Researcher: The target is a putative tRNA (cytidine(34)-2'-O)-methyltransferase from Phycisphaerae: MSNSPTLPPAHRLKIAMVEPEIPQNVGNIARLCAVAGAQLHLVRPLGFVLSDRHMRRAGMDYLEKMPPIVHDDLPQFKNILAGGRYWLCTARSGTAMWHVKFSPDDWLIFGKETQGLARDWLDHEPLRVVTIPMIPGARCLNVSSAAAIVLYEALRQIHPAAPPPLHL

The starting binder is a nanobody: QVQLQESGGGLVQPGGSLRLSCAASGSISSFNILGWYRQDPGKGRELVALIDSDGDTEYAGSVKGRFTISRDNAKNTVYLEMSSLKPEDTAVYYCNARKYLDSDGLERFWGQGTQVTVSS

Predicted starting complex, target first:
Amino acid sequence: MSNSPTLPPAHRLKIAMVEPEIPQNVGNIARLCAVAGAQLHLVRPLGFVLSDRHMRRAGMDYLEKMPPIVHDDLPQFKNILAGGRYWLCTARSGTAMWHVKFSPDDWLIFGKETQGLARDWLDHEPLRVVTIPMIPGARCLNVSSAAAIVLYEALRQIHPAAPPPLHL
Amino acid sequence: QVQLQESGGGLVQPGGSLRLSCAASGSISSFNILGWYRQDPGKGRELVALIDSDGDTEYAGSVKGRFTISRDNAKNTVYLEMSSLKPEDTAVYYCNARKYLDSDGLERFWGQGTQVTVSS
């Protein structure tokens, strides 16, 4: 049984938004990262200006305290991922998130609001593709909601009191 | 329905300058983001510069310090002033306008493009 059930576990989880298009989502995810202790990464190109007031409104003062790490392009970012643990989070078919074994150093990677992650990346890395189960006919979750759900499933798994993952 | 029309492209020598213009058929003040993109043959469109309704700007690293985006709301026109041009700036340049619909969507408008060629 955990001695600190009200605190997040120790971790170095990272959330990356690849080519985000809508600043409010970045602000919301920045707030999520700040309260959960995750590091936010953004991969250019962005569909908005970083000083955009909608992003700052959604992120409040969290963006100033914990600014995101911004990467110049996807190839540079993929070099940083190389050899590490990363999950491609998508609405398309993939492993349901509660069947994935998350670790404290994992990257959780999300794509554009309008198109998600590039199809060729998903096709080249099928064992890294993670999805949030939804009822039949449901449209995609907003990316900030999806990030919160996946981040907190990862946190649930690594918490000292958490039961083991469903599959071995 | 807004239409965007680019002009000002052409052939220029390395180190030269051009000014691109993008005339809109309607008010540009209603858009959240105006921008310029460029495309090499066989590749996708690459961001060059953005300007928001407050006048704040963002540039691709490859053009920062050399290109300047600006807007004139009275003329419904967006500009890209390009200086110190290099052969790798050769591309078709597209004007783009965006309006956020909600946290899940946006409305986009594209011009038809204008060719910029930098060669000796």

Where do they meet?

Modeller: Numbering each chain sequentially, without an antibody scheme, the binder's CDR1 and CDR2 cover the target's Arg44 to Arg53 stretch, including hydrophobic Phe48 and Val49. CDR3 reaches target Glu21 to Asn25, His54, Thr114 and Asn142. All structures and binding effects here are computed, with nothing measured.

Researcher: Binder Tyr100, in CDR3, rests against target Pro23 and His54. Does Tyr100Lys improve binding over the starting design, our baseline?

Modeller: No, predicted binding declines sharply, and no reliable pose emerges. A flexible, charged chain probably replaces the ring poorly against proline.

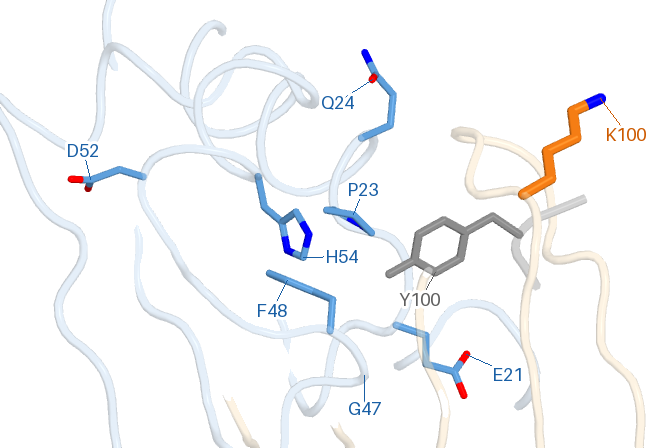
Tyr100Lys near target Pro23 and His54, with the old side chain gray, the new one orange and target residues blue. In every panel, a dashed line is a polar contact in that particular model; a bond that most other predictions lack is treated as absent in the text.

Researcher: Binder Glu58, in CDR2, forms a salt bridge with target Arg44 and touches Val49. Would Glu58Phe make the binder better?

Modeller: Probably, yes. Phe58 lies against target Arg44, while binder Asp52 loses its contact with target Val49. An aromatic face can pair well with arginine, which may outweigh the lost salt bridge. This mutant becomes the baseline.

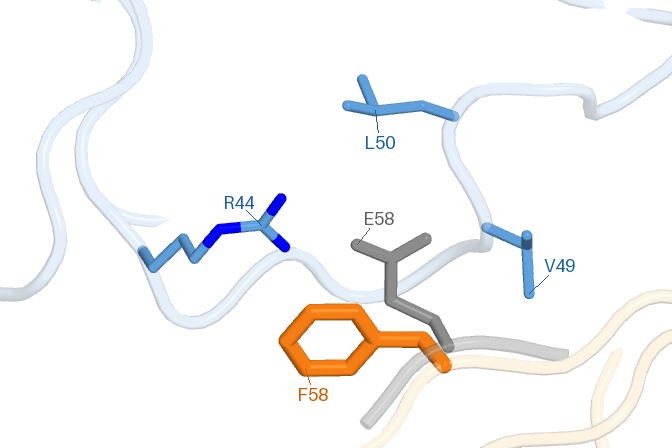
Glu58Phe beside target Arg44 and Val49.

Researcher: Binder Leu50 and Phe58 touch target Phe48 and Arg44 respectively. In CDR3, Ser103 hydrogen-bonds to target Asn25 and Asn142, and Asp104 to Asn142. Does binding survive Leu50Trp + Phe58Glu + Ser103Asn + Asp104His intact?

Modeller: No, it is predicted to weaken greatly, leaving no dependable pose. Undoing the helpful Phe58 probably contributes, but the four effects cannot be separated.

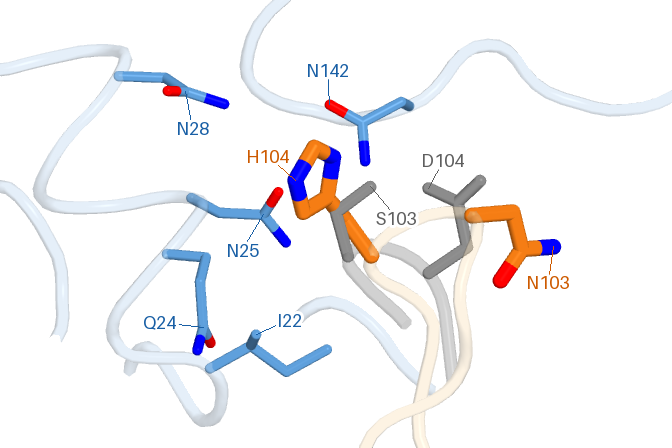
Asp104His and Ser103Asn near target Asn25 and Asn142.

Researcher: Binder Asn32, in CDR1, grazes target His54, and Gly105 grazes target Ile22. Tyr100 meets target Pro23, and Asp104 bonds to target Asn142. Which way does Asn32Asp + Tyr100Lys + Asp104Glu + Gly105Asn shift affinity?

Modeller: Downward; predicted affinity drops steeply. Asp32 has no stable contact, Lys100 moves to target Ile22 and Gln24, Glu104 touches target Asn142 without the hydrogen bond, and Asn105 still grazes target Ile22. Binder Asp54 gains contacts with target Arg53 and Arg57, but Tyr100Lys, harmful alone, may dominate.

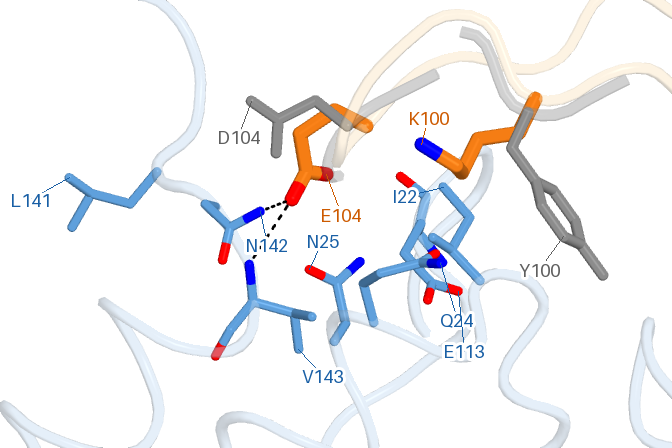
Asp104Glu and Tyr100Lys near target Ile22, Gln24 and Asn142.

Researcher: In CDR3, Arg98 brushes target Glu21 and Gly47, Asp102 brushes target Ile22, and Asp104 bonds to target Asn142. Binder Arg108 has a salt bridge to target Glu21 and a hydrogen bond to Thr114. Does Arg98Tyr + Asp102Glu + Asp104Glu + Arg108His enhance binding?

Modeller: No, it greatly reduces modelled binding, and the binder's placement is uncertain. Histidine, shorter and mostly neutral, may fail to keep the salt bridge, though that mutation is not isolated.

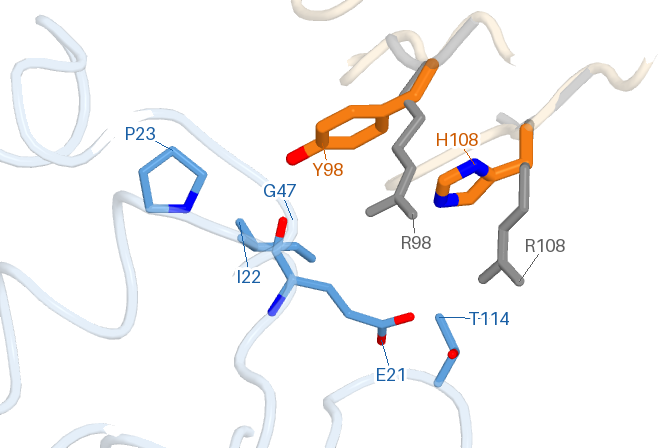
Arg98Tyr and Arg108His laid onto the earlier pose, near target Glu21, Gly47 and Thr114.

Researcher: Binder Asp52 sits near the target's own like-charged Asp52. Binder Phe58, Tyr100 and Asp102 meet target Arg44, Pro23 and, faintly, Ile22 respectively. Does Asp52Ser + Phe58Trp + Tyr100Asn + Asp102Tyr improve on the baseline?

Modeller: No, computed binding declines severely, without a trustworthy pose. Losing the ring at 100 plausibly outweighs any relief of charge repulsion, although the other mutations may also hurt.

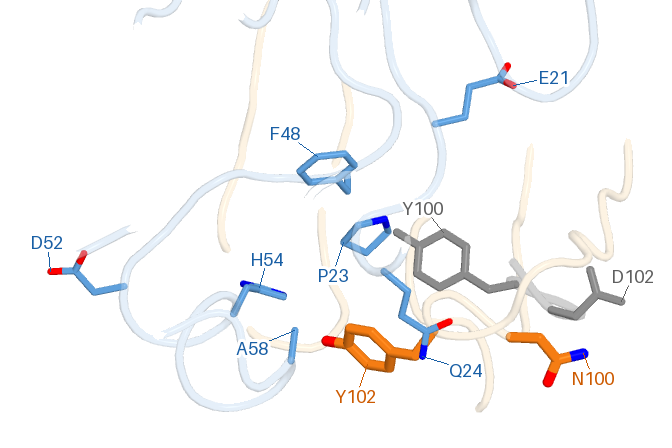
Tyr100Asn and Asp102Tyr near target Pro23, Gln24 and His54.

Researcher: Binder Asp56, in CDR2, hydrogen-bonds to target Ser51. Would Asp56Thr make the binder better?

Modeller: Probably not; it looks worse. Thr56 leans on target Val49 and gives up the hydrogen bond. A carboxylate likely suits this serine and its arginine-rich surroundings better.

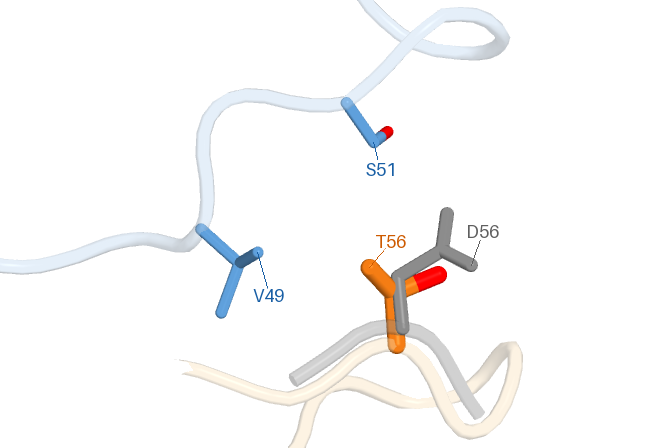
Asp56Thr beside target Val49 and Ser51.

Researcher: Binder Tyr100 rests on target Pro23 in this baseline. Does binding survive Tyr100Asp intact?

Modeller: No, it is expected to weaken drastically, and no convincing pose appears. With both charges faring badly, this spot seems to prefer a nonpolar surface.

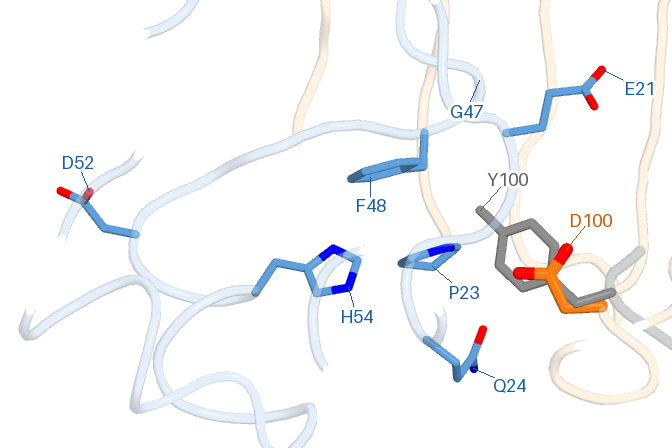
Tyr100Asp near target Pro23, Phe48 and His54.

Researcher: Binder Gly105, in CDR3, only skims target Ile22. Predict the direction in which Gly105Arg shifts affinity.

Modeller: Upward; predicted affinity rises. Arg105 also only skims target Ile22, so the contacts do not explain the gain. The mutation joins Glu58Phe in the baseline.

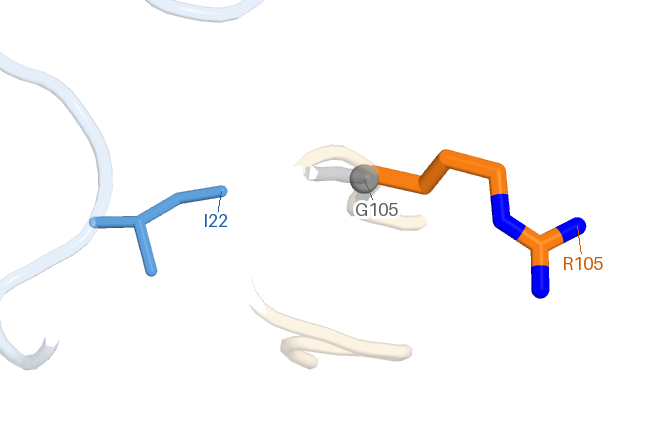
Gly105Arg beside target Ile22.

Researcher: Binder Tyr100 now lies against target Ile22, Pro23 and His54. Does Tyr100Ser enhance binding?

Modeller: No, it reduces predicted binding. Ser100 hardly reaches target Ile22, although binder Asp54 gains a backbone hydrogen bond with target Arg53, and binder Leu106 meets target Thr114. Serine probably forfeits the ring's packing without the added penalty of a charge.

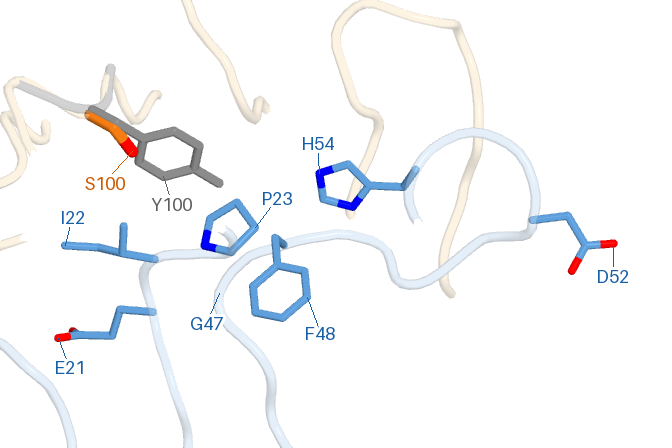
Tyr100Ser near target Ile22, Pro23 and His54.

Researcher: Binder Arg108 forms a salt bridge with target Glu21. Compared with the baseline, does the Arg108Lys mutant bind better?

Modeller: No, modelled binding is on a par. Lys108 keeps the bridge, and binder Leu106 gains contact with target Thr114. Either positive side chain seems sufficient; the baseline keeps arginine.

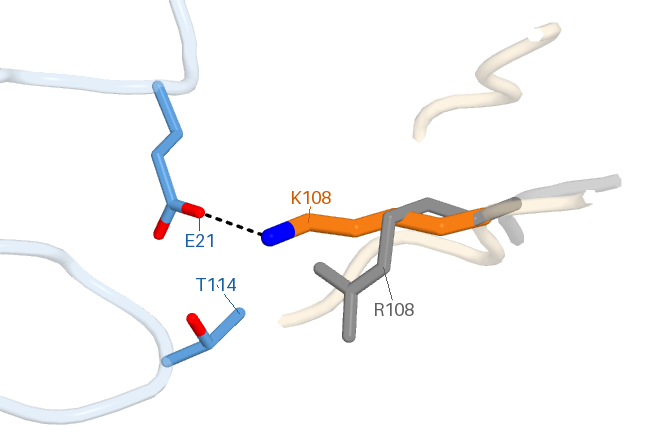
Arg108Lys beside target Glu21 and Thr114.

Researcher: Binder Asp56 pairs with target Ser51 and Arg56, and Tyr100 covers target Ile22, Pro23 and His54. Binder Asp102 grazes target Ile22, and Ser103 bonds to target Asn25 and Asn142. Would Asp56Asn + Tyr100Arg + Asp102Asn + Ser103Gly make the binder better?

Modeller: Probably not; it looks far worse, with no credible pose. Another charge at 100 is a likely culprit, but the binder also loses a carboxylate at 56 and a hydroxyl at 103, both bonding groups.

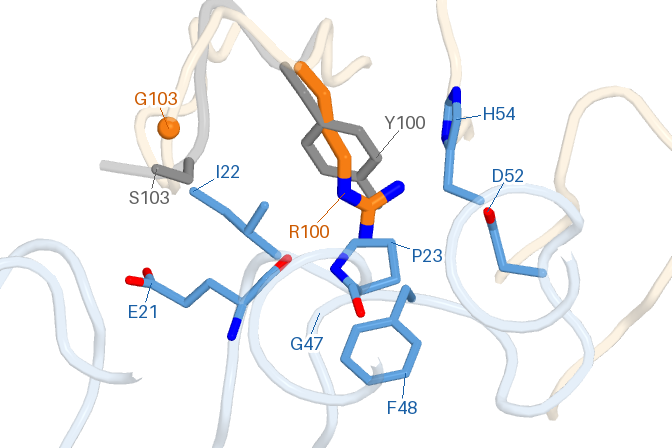
Tyr100Arg and Ser103Gly laid onto the earlier pose, with target Ile22, Pro23 and His54.

Researcher: Binder Ile33, in CDR1, touches target Phe48, and Tyr100 covers that same patch around target Pro23. Binder Asp104 touches and hydrogen-bonds to target Asn142, while Glu107, also in CDR3, has no lasting contact. Does binding survive Ile33Val + Tyr100Phe + Asp104Asn + Glu107Asp intact?

Modeller: Yes, and it is predicted to improve. Val33 still meets target Phe48, Phe100 keeps target Ile22 and Pro23 but leaves His54, and Asn104 retains the hydrogen bond. Asp107 remains unengaged. These conservative changes apparently preserve the essential chemistry, but none can be credited alone. All four enter the baseline.

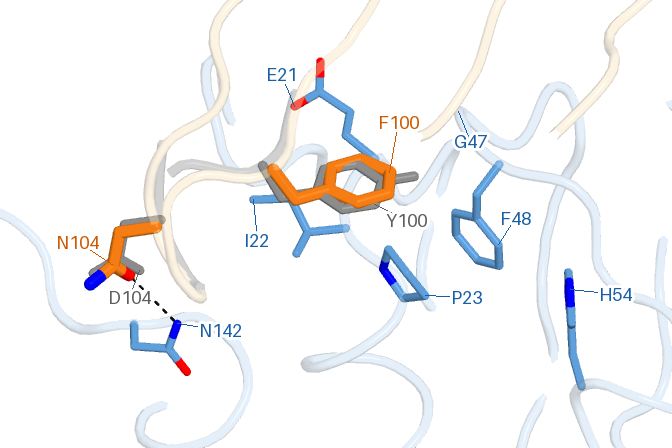
Tyr100Phe and Asp104Asn near target Ile22, Pro23 and Asn142.

Researcher: Binder Arg98 only brushes target Gly47. Which way does Arg98Ser shift affinity?

Modeller: Neither way; predicted affinity is about unchanged. Ser98 makes no persistent contact, and binder Leu106 loses target Ile22. The arginine seems to contribute little, though it stays in the baseline.

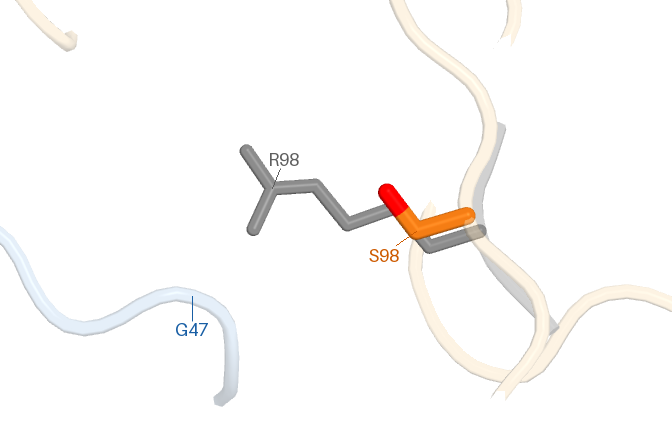
Arg98Ser beside target Gly47.

Researcher: Binder Asp56 bonds to target Ser51 and Arg53, and neighbouring Thr57 skims target Val49. Binder Phe100 and Leu106 both touch target Ile22, with Phe100 also on target Pro23. Does Asp56Ile + Thr57Met + Phe100Gly + Leu106Trp enhance binding?

Modeller: No, computed binding falls heavily, and the pose is unresolved. Removing both the carboxylate at 56 and the ring at 100 probably matters, given the single mutants at those positions.

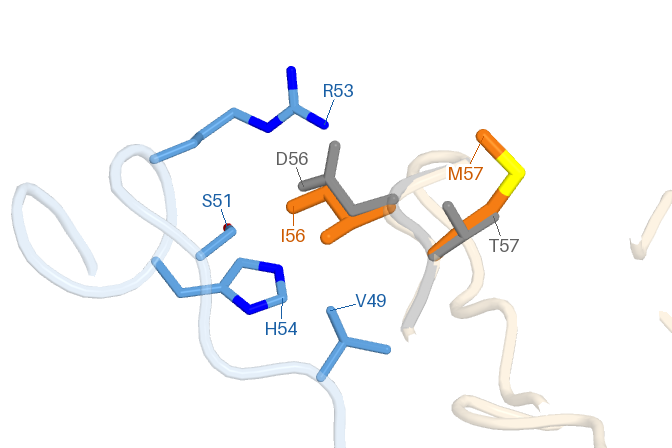
Asp56Ile and Thr57Met laid onto the earlier pose, near target Val49, Ser51 and Arg53.

Researcher: Binder Leu50, in CDR2, sits against target Phe48 and Val49. Does Leu50Ser improve binding over the baseline?

Modeller: No, predicted binding is comparable. Ser50 just grazes target Val49, suggesting that leucine's packing is dispensable. The baseline retains Leu50.

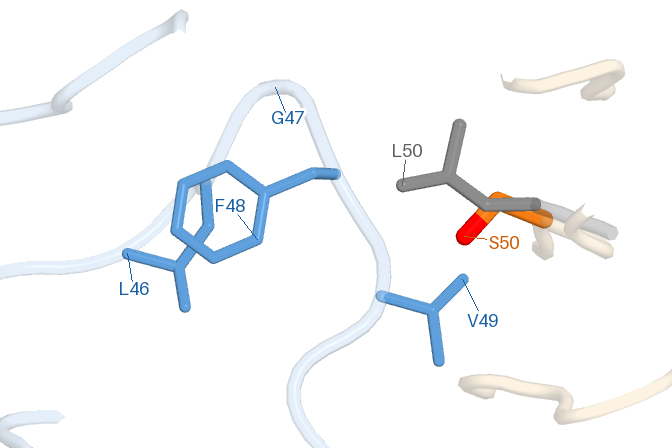
Leu50Ser beside target Phe48 and Val49.

Researcher: Starting from the same leucine contacts, would Leu50Tyr make the binder better?

Modeller: Probably not; it looks worse. Tyr50 touches target Leu46, Phe48 and Val49 and hydrogen-bonds to the Leu46 backbone. Despite those extra contacts, its bulk may crowd the loop, which fits serine being tolerated and tryptophan appearing in a much poorer combination.

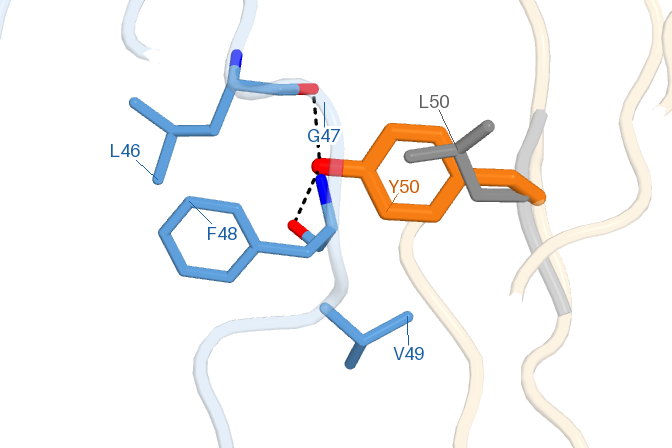
Leu50Tyr beside target Leu46, Phe48 and Val49.

Researcher: Binder Ser103 makes backbone hydrogen bonds to target Asn25 and Asn142, plus a side-chain bond to Asn142. Does binding survive Ser103Thr intact?

Modeller: Yes, it is modelled as intact. Thr103 keeps those bonds, presumably because it also carries a hydroxyl on a small side chain. An added contact with target Gln24 brings no clear gain, so Ser103 stays.

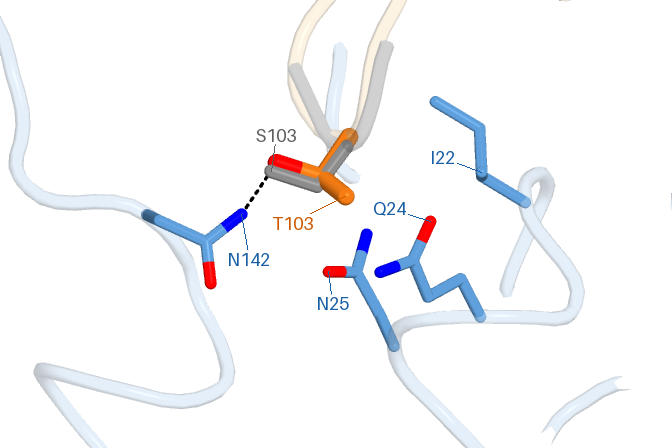
Ser103Thr near target Gln24, Asn25 and Asn142.

Researcher: Which design is best overall?

Modeller: The one carrying Ile33Val + Glu58Phe + Tyr100Phe + Asp104Asn + Gly105Arg + Glu107Asp. It is predicted to bind far better than the start, with a confidently modelled interface: QVQLQESGGGLVQPGGSLRLSCAASGSISSFNVLGWYRQDPGKGRELVALIDSDGDTFYAGSVKGRFTISRDNAKNTVYLEMSSLKPEDTAVYYCNARKFLDSNRLDRFWGQGTQVTVSS

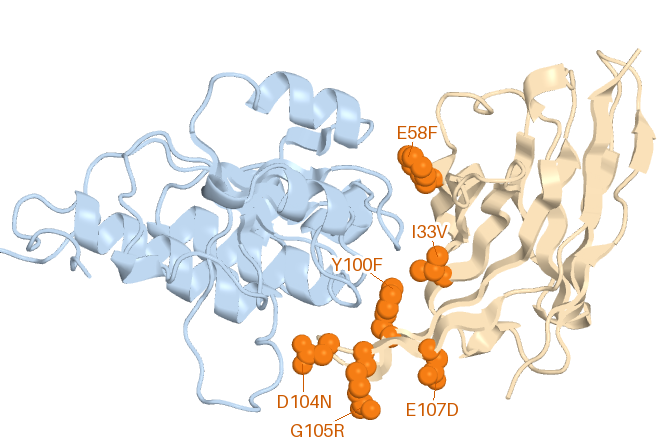
The final complex, with the target pale blue, the binder pale orange and side chains that differ from the start as orange spheres.

Researcher: What does this target want from a binder?

Modeller: The predictions favor two aromatic anchors: phenylalanine at binder position 58 against target Arg44, and phenylalanine or tyrosine at 100 against target Ile22 and Pro23. Around them they favor aspartate at 56 for target Ser51 and Arg53, serine or threonine at 103 for target Asn25 and Asn142, a short hydrogen-bonding side chain at 104 for target Asn142, and a positive charge at 108 for target Glu21. Arginine at 105 helps for reasons the contacts leave open.

A modest hydrophobic residue at 33 covers target Phe48, while positions 50 and 98 each tolerate serine. The changes to avoid are charged or small residues at 100, a bulky ring at 50, and trading the carboxylate at 56 for packing.